# Substitutions in a minibinder against human ABCB9

The target is the ABC transporter domain of the human oligopeptide transporter ABCB9: VDFENVTFTYRTRPHTQVLQNVSFSLSPGKVTALVGPSGSGKSSCVNILENFYPLEGGRVLLDGKPISAYDHKYLHRVISLVSQEPVLFARSITDNISYGLPTVPFEMVVEAAQKANAHGFIMELQDGYSTETGEKGAQLSGGQKQRVAMARALVRNPPVLILDEATSALDAESEYLIQQAIHGNLQKHTVLIIAHRLSTVEHAHLIVVLDKGRVVQQGTHQQLLAQGGLYAKLVQR

The starting design is a helical minibinder of 63 residues: QKFESQEAREERIEEMFDTVDEYGDLISPSVMHALYYGPDEEIKAQEKSLIRQVERAEREANQ

Here is the predicted structure of the unmutated complex.
Amino acid sequence: VDFENVTFTYRTRPHTQVLQNVSFSLSPGKVTALVGPSGSGKSSCVNILENFYPLEGGRVLLDGKPISAYDHKYLHRVISLVSQEPVLFARSITDNISYGLPTVPFEMVVEAAQKANAHGFIMELQDGYSTETGEKGAQLSGGQKQRVAMARALVRNPPVLILDEATSALDAESEYLIQQAIHGNLQKHTVLIIAHRLSTVEHAHLIVVLDKGRVVQQGTHQQLLAQGGLYAKLVQR
Amino acid sequence: QKFESQEAREERIEEMFDTVDEYGDLISPSVMHALYYGPDEEIKAQEKSLIRQVERAEREANQ
């Protein structure tokens, strides 16, 4: 995945360029971390990678082809998102994990939930995997929702996996177990991490530092510390 | 509610953005993902939530 001179403006805010000539790459099978202060454009990069918005300039390439040339059914199969505040649908936990896929054996749903460390709490629920979620369903904690969303991503086995601040609201045990699941599968996925915690990104192949819609630094953790600047300031906090 | 095509679904999503024009950049990646890939009834649920967010923002701007 390649961002090439990406310039982006939301249609509702035409005088504010959210991204200004942003270029960086997600290397196949590697972990790339996107870091920066609030308002730097990190979430907009996620929305653009998923092809939810047209660009003002530049392009995003998936396998050398513009992201805009793909239909969303295909993108849904190849790109998965796990976010800090995932949206669970008004369906059972089983149906949430398998949503959008053809027939998925229940055993695969359970396996994905085990990998995401969701199986234990699901089995403690009165209705187990049949528990309804969403607006009118059972109220799961933020950490429980994130673990269900992780299972949803893992069952799909996507080539591209986006982790958008996915561990920032979790307790330490849940964060550790989700990070282990991610690391156990890193070589199978091209991973983009939008990180709140820098401990999550220390081992990324590439760290891209955004500020005010621009890439201000790129490199490994050690290279960026040696450079100083914004990354070093974010680490000290 | 069901849509006859993905194009009709995407048009409805665009109508939602037009409705929240001033505050549309508040839509998170997780909400966008749910609008594009979730069940059709999720569009209505998210629209209701966005309208409440816009109404709150308008009240705060007028104070």

The site on the target includes a glycine- and serine-rich stretch from S38 to S44, the aromatic residues F52, Y53, F89 and Y99, and charged residues such as E50, E85 and R91. All structures and outcomes here are computed predictions about the interface, not measurements.

Each variant is made from the running best, initially the starting design, and compared with it. Residues belong to the binder unless identified as the target's.

## D18->E + M32->A + Y36->F

The starting design has no reliable placement on the target, so its contacts are unknown. What comes of lengthening an acid in helix 1 while trimming a methionine and removing a hydroxyl in helix 2?

The combination is computed to be about neutral and is not kept. The binder's placement remains uncertain.

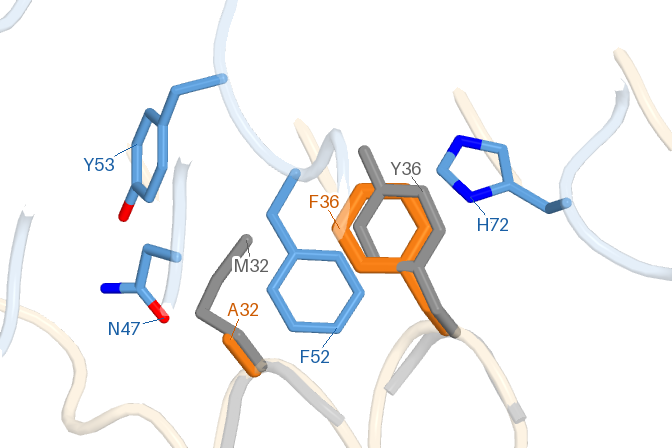
Y36->F and M32->A, with old side chains in gray, new ones in orange, and target N47, F52, Y53 and H72 in blue. These views use one predicted model apiece and draw its polar contacts as dashes; a bond that most other predictions lack is treated as absent in the text.

## A34->V

Does it help to give A34, in helix 2, a larger, branched side chain?

This too is computed to be roughly neutral, and alanine stays. There are no dependable contacts to interpret.

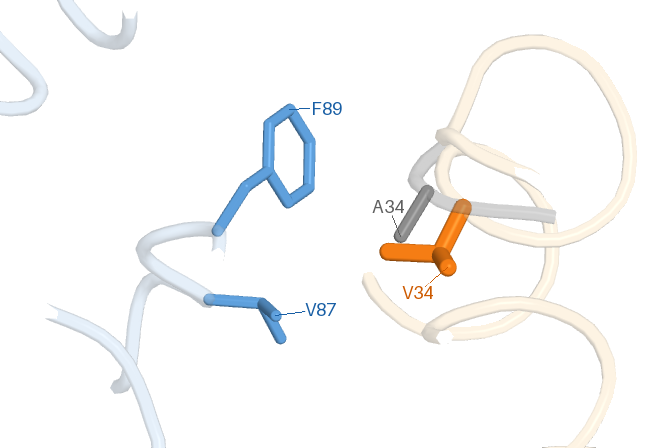
A34->V with target V87 and F89.

## G24->Q + D25->I + P39->Y

What if three loop residues change together, with glutamine replacing a flexible glycine, isoleucine an acid, and tyrosine a rigid proline?

The variant is computed to be unfavorable and is dropped. Neither design docks convincingly, so contacts cannot explain the difference.

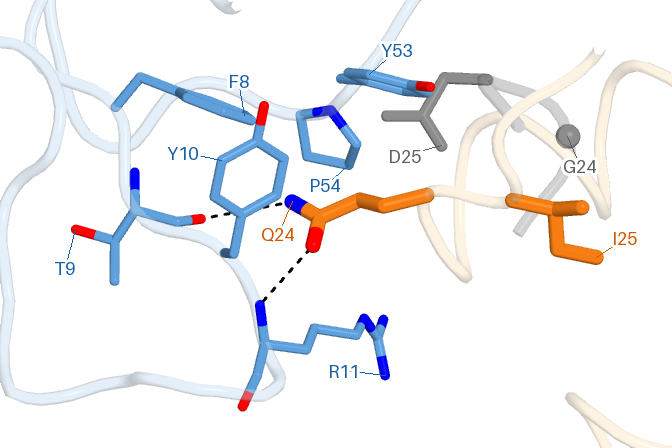
G24->Q and D25->I near target Y10, R11 and Y53, with the old binder overlaid on the new pose.

## V31->M + Y36->V + G38->Y

Suppose helix 2 gains a methionine and trades a ring for a compact valine, while the following loop gains a tyrosine. How does the still unplaced binder fare?

The change is computed to be strongly favorable, and this variant becomes the running best. The binder now has a defined pose, with V36 against target F52 and Y38 grazing target R152. M31 makes no consistent contact. The hydrophobic contact at position 36 may help seat the helix, although this variant alone cannot apportion credit.

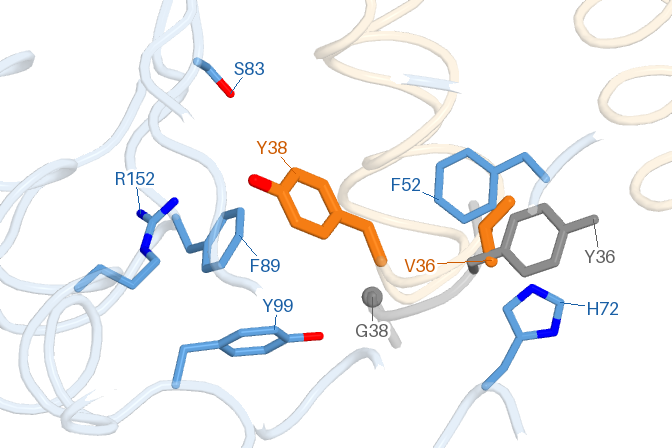
Y36->V and G38->Y among target F52, H72, F89, Y99 and R152.

## V36->Y

V36 rests on target F52. What happens if it alone returns to tyrosine?

The reversal is computed to be strongly unfavorable, so valine stays. The defined pose disappears, showing that M31 and Y38 are not enough with tyrosine here. Valine probably suits the surface around target F52 better than the large, rigid ring does.

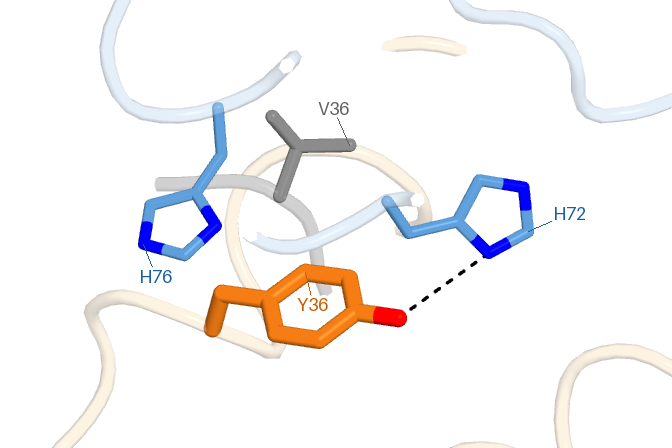
V36->Y near target H72 and H76, with the old binder overlaid on the new pose.

## D25->L

Loop residue D25 lies against target V18, G39 and G41 and hydrogen-bonds to the target backbone from S40 through S44. How does leucine, similar in shape but nonpolar, compare?

Leucine is computed to be highly unfavorable and is rejected. The binder no longer docks reliably. This target stretch resembles a phosphate-binding loop, whose backbone NH groups cradle a negative charge, so it likely needs the carboxylate.

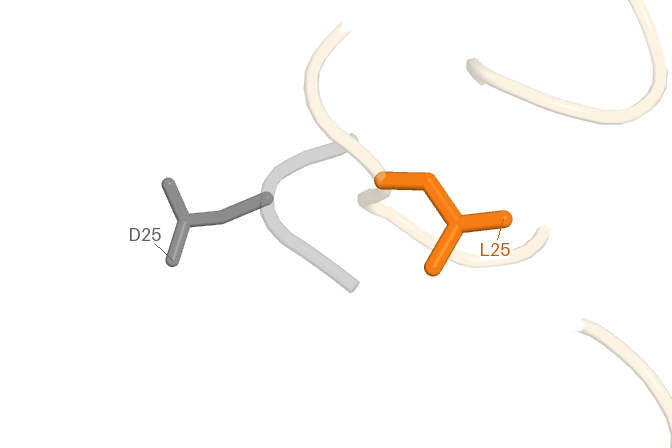
D25->L, with the old binder overlaid on the new pose and no target residue near enough to draw.

## D25->R + M32->W + Y37->T

D25 occupies that backbone cradle. In helix 2, M32 touches target N47, F52 and Y53, while Y37 meets target F52 and H76 and hydrogen-bonds to the backbone of target H72. What follows from reversing the charge, enlarging M32 and shrinking Y37?

Together they are computed to be strongly unfavorable, and none is kept. No clear pose survives. Arginine should be a poor match for an anion-binding loop, though the other substitutions may contribute.

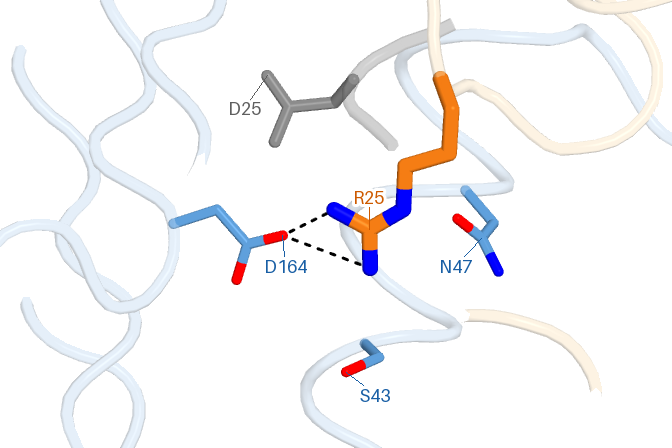
D25->R near target S43, N47 and D164, with the old binder overlaid on the new pose.

## V20->I + H33->W + Y37->D

V20, in helix 1, brushes target Y53. H33, in helix 2, hydrogen-bonds to target E50 and touches target L81, and Y37 lies on target F52 and H76. Do two larger side chains and a new acid suit these surfaces?

Computed to be very unfavorable, the set is discarded. Placement becomes uncertain, perhaps because tryptophan cannot reproduce the histidine's hydrogen bond, or because aspartate gives up the tyrosine's packing.

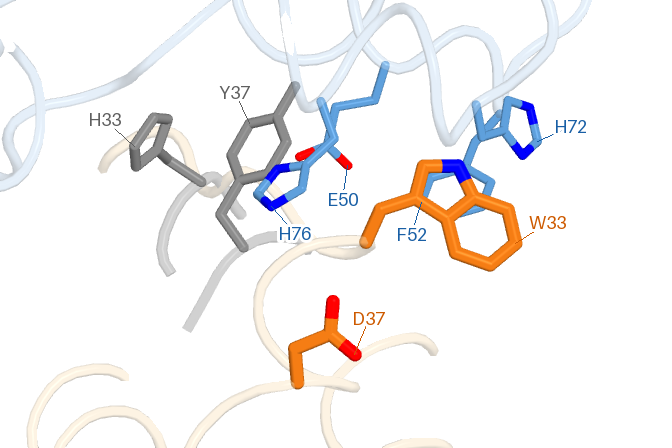
H33->W and Y37->D with target E50, F52, H72 and H76, the old binder overlaid on the new pose.

## D25->H + E42->V + Q46->I

While D25 holds the target's glycine-rich loop, E42 in helix 3 touches target F89 and Q46 skims target V87. What about histidine at the first position and hydrophobic residues at the others?

The result is computed to be unfavorable, leaving the running best unchanged. The binder shifts, and H25 contacts target Y10 and hydrogen-bonds to target R13. V42 meets target F89 and Y99, I46 still skims target V87, and P29 leaves target S43 and V46. New backbone hydrogen bonds form from G24 and L26, but they apparently do not make up for the vacated cradle.

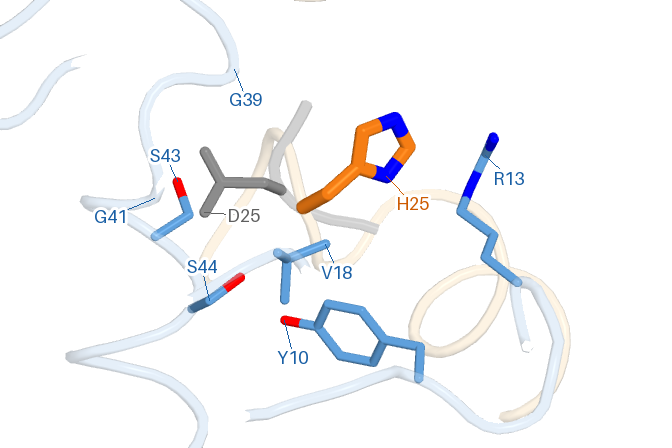
D25->H with target Y10, R13, G41, S43 and S44.

## P39->D

P39, in the loop before helix 3, leans on target Y99. How does an aspartate do there?

It is computed to be favorable and joins the running best. The backbone of D39 hydrogen-bonds to target Y99, and Y38 now packs against that ring. Removing proline frees a backbone NH and relaxes the loop, which may explain the gain despite S30 losing hydrogen bonds to target Q84 and D164.

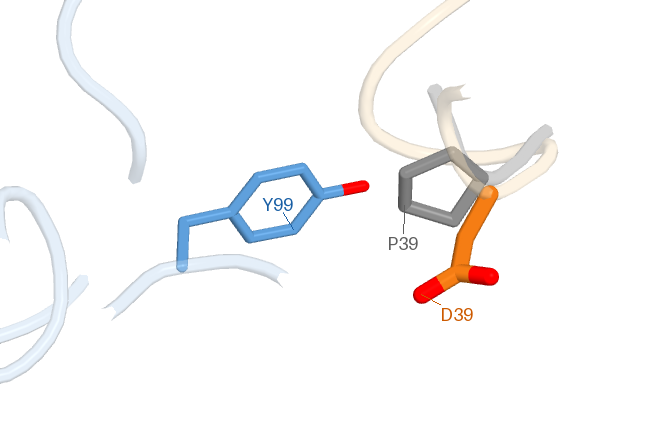
P39->D beside target Y99.

## V36->Y + D39->P + E42->M

V36 touches target F52, and D39 bonds to target Y99. E42 now contacts target F89, hydrogen-bonds to target Y99 and forms a salt bridge with target R91. What do two reversals and a methionine bring?

This variant is computed to be unfavorable and is set aside. Y36 does fit here, touching target F52 and hydrogen-bonding to target H72. However, P39 has no lasting contact, and M42 lies against target V87 and F89 without the salt bridge. The lost polar contacts plausibly outweigh the new ones.

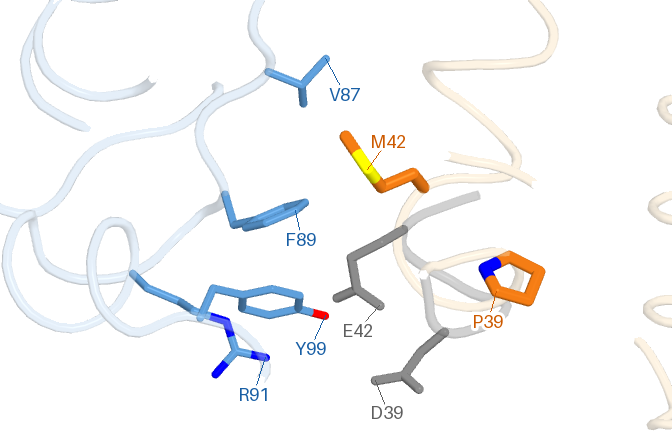
E42->M and D39->P with target V87, F89, R91 and Y99.

## H33->W + Y38->G + K48->E

H33 bonds to target E50 and nestles against target F52 and L81. Y38 rests on target F89 and Y99, and K48 in helix 3 pairs with target E135. What results from enlarging one ring, removing another and flipping a charge?

The effect is computed to be strongly unfavorable, and the running best stands. The pose is lost. E48 may repel target E135, and both variants carrying W33 lose their placement, which casts suspicion on tryptophan without isolating it.

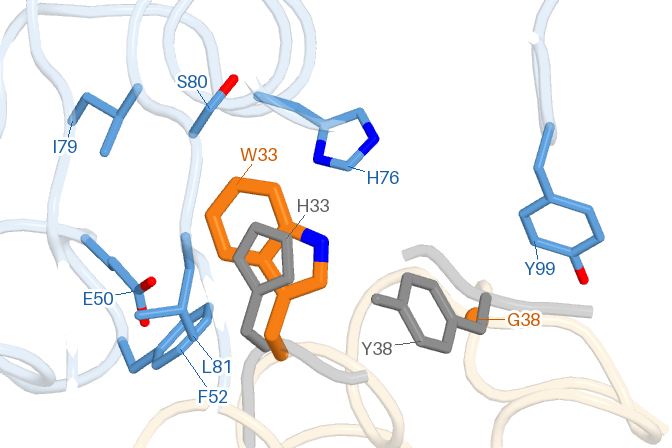
H33->W and Y38->G with target E50, F52, L81 and Y99.

## M32->A + V36->R + Y38->G

M32 covers target F52 and Y53, V36 also touches target F52, and Y38 contacts target F89 and Y99. How do two truncations and a long, charged side chain play out?

They are computed to be slightly favorable, and all three enter the running best. A32 still reaches target F52, while R36 both packs against that residue and hydrogen-bonds to its backbone. G38 has no persistent contact. E41 takes over the salt bridge to target R91 from E42 and gains contact with target F89. Arginine's flexible stem and polar tip may help, but the small gain belongs to the set.

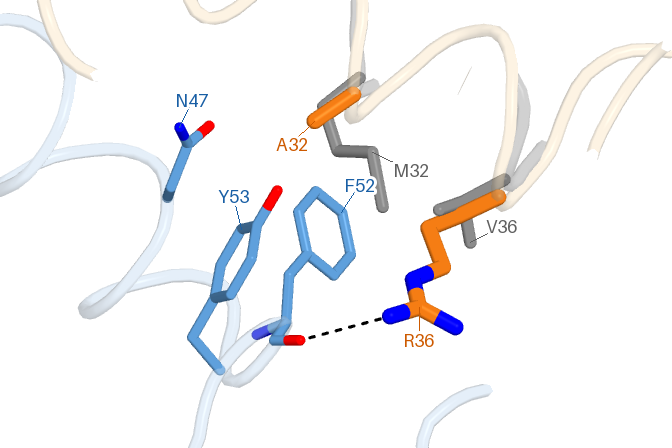
M32->A and V36->R with target N47, F52 and Y53.

## R36->Y

R36 engages target F52 through packing and a hydrogen bond. With a small alanine now one turn away, how does tyrosine perform?

The substitution is computed to be strongly unfavorable, so arginine remains. The binder has no dependable pose, suggesting that a rigid ring cannot readily reproduce arginine's contacts.

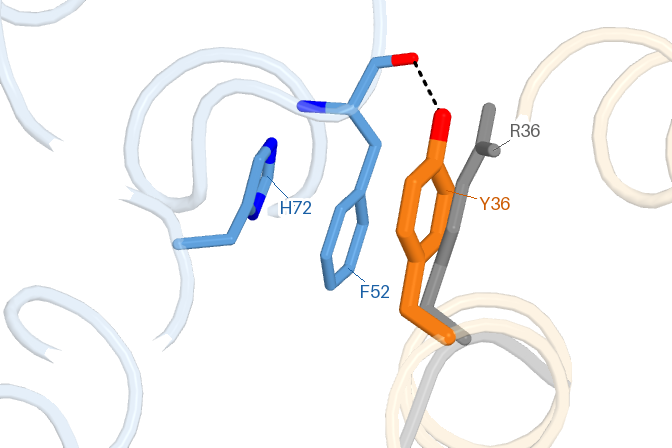
R36->Y with target F52 and H72.

## D18->E + A32->M + R36->Y

D18 has no regular target partner, while A32 and R36 both meet target F52. Does tyrosine behave differently with methionine restored and a longer acid in helix 1?

This combination is also computed to be strongly unfavorable and is dropped. Docking is again unresolved, so the added substitutions evidently do not compensate for R36->Y.

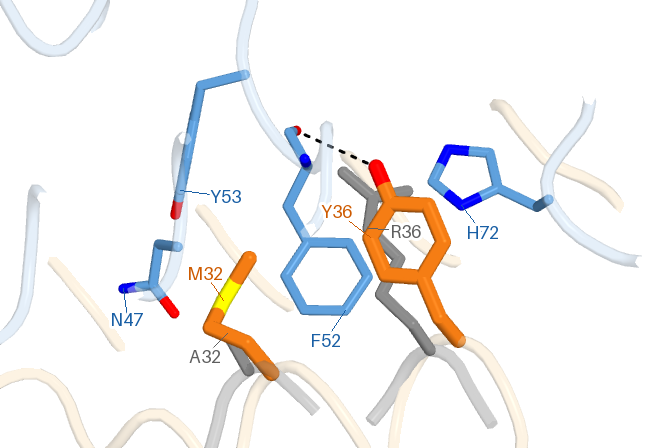
A32->M and R36->Y with target N47, F52, Y53 and H72.

## V31->M + M32->A + Y36->R + P39->D

The overall best design carries these net substitutions: QKFESQEAREERIEEMFDTVDEYGDLISPSMAHALRYGDDEEIKAQEKSLIRQVERAEREANQ

Relative to the start, it is computed to be strongly favorable, though its predicted interface is only moderately confident.

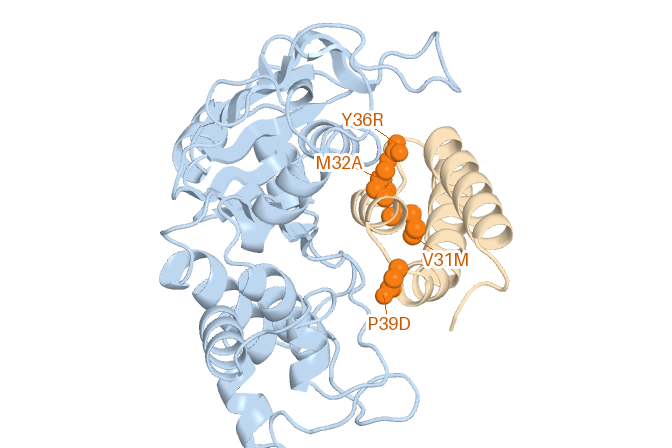
The final complex, with the target in pale blue, the binder in pale orange and side chains that differ from the start as orange spheres.

## What this target wants from a binder

The predictions favor a small acid at binder position 25, hydrogen-bonded to the target backbone from S40 to S44. Around target F52, they favor valine or arginine at position 36. They also favor keeping H33, which bonds to target E50, and the aromatic Y37, although these two are only changed in combinations. Alanine suffices at position 32 in the final design.

Near target F89, R91 and Y99, the predictions prefer aspartate to proline at position 39, and the leading designs offer target R91 a glutamate from position 41 or 42. Salt bridges from E22 to target R13 and from R52 to target E85 extend the modelled interface, but no variant tests them.

For predicted binding, the clearest things to avoid are removing the carboxylate at position 25 and placing tyrosine at 36. With less certainty, the same goes for tryptophan at 33 and small polar residues at 37.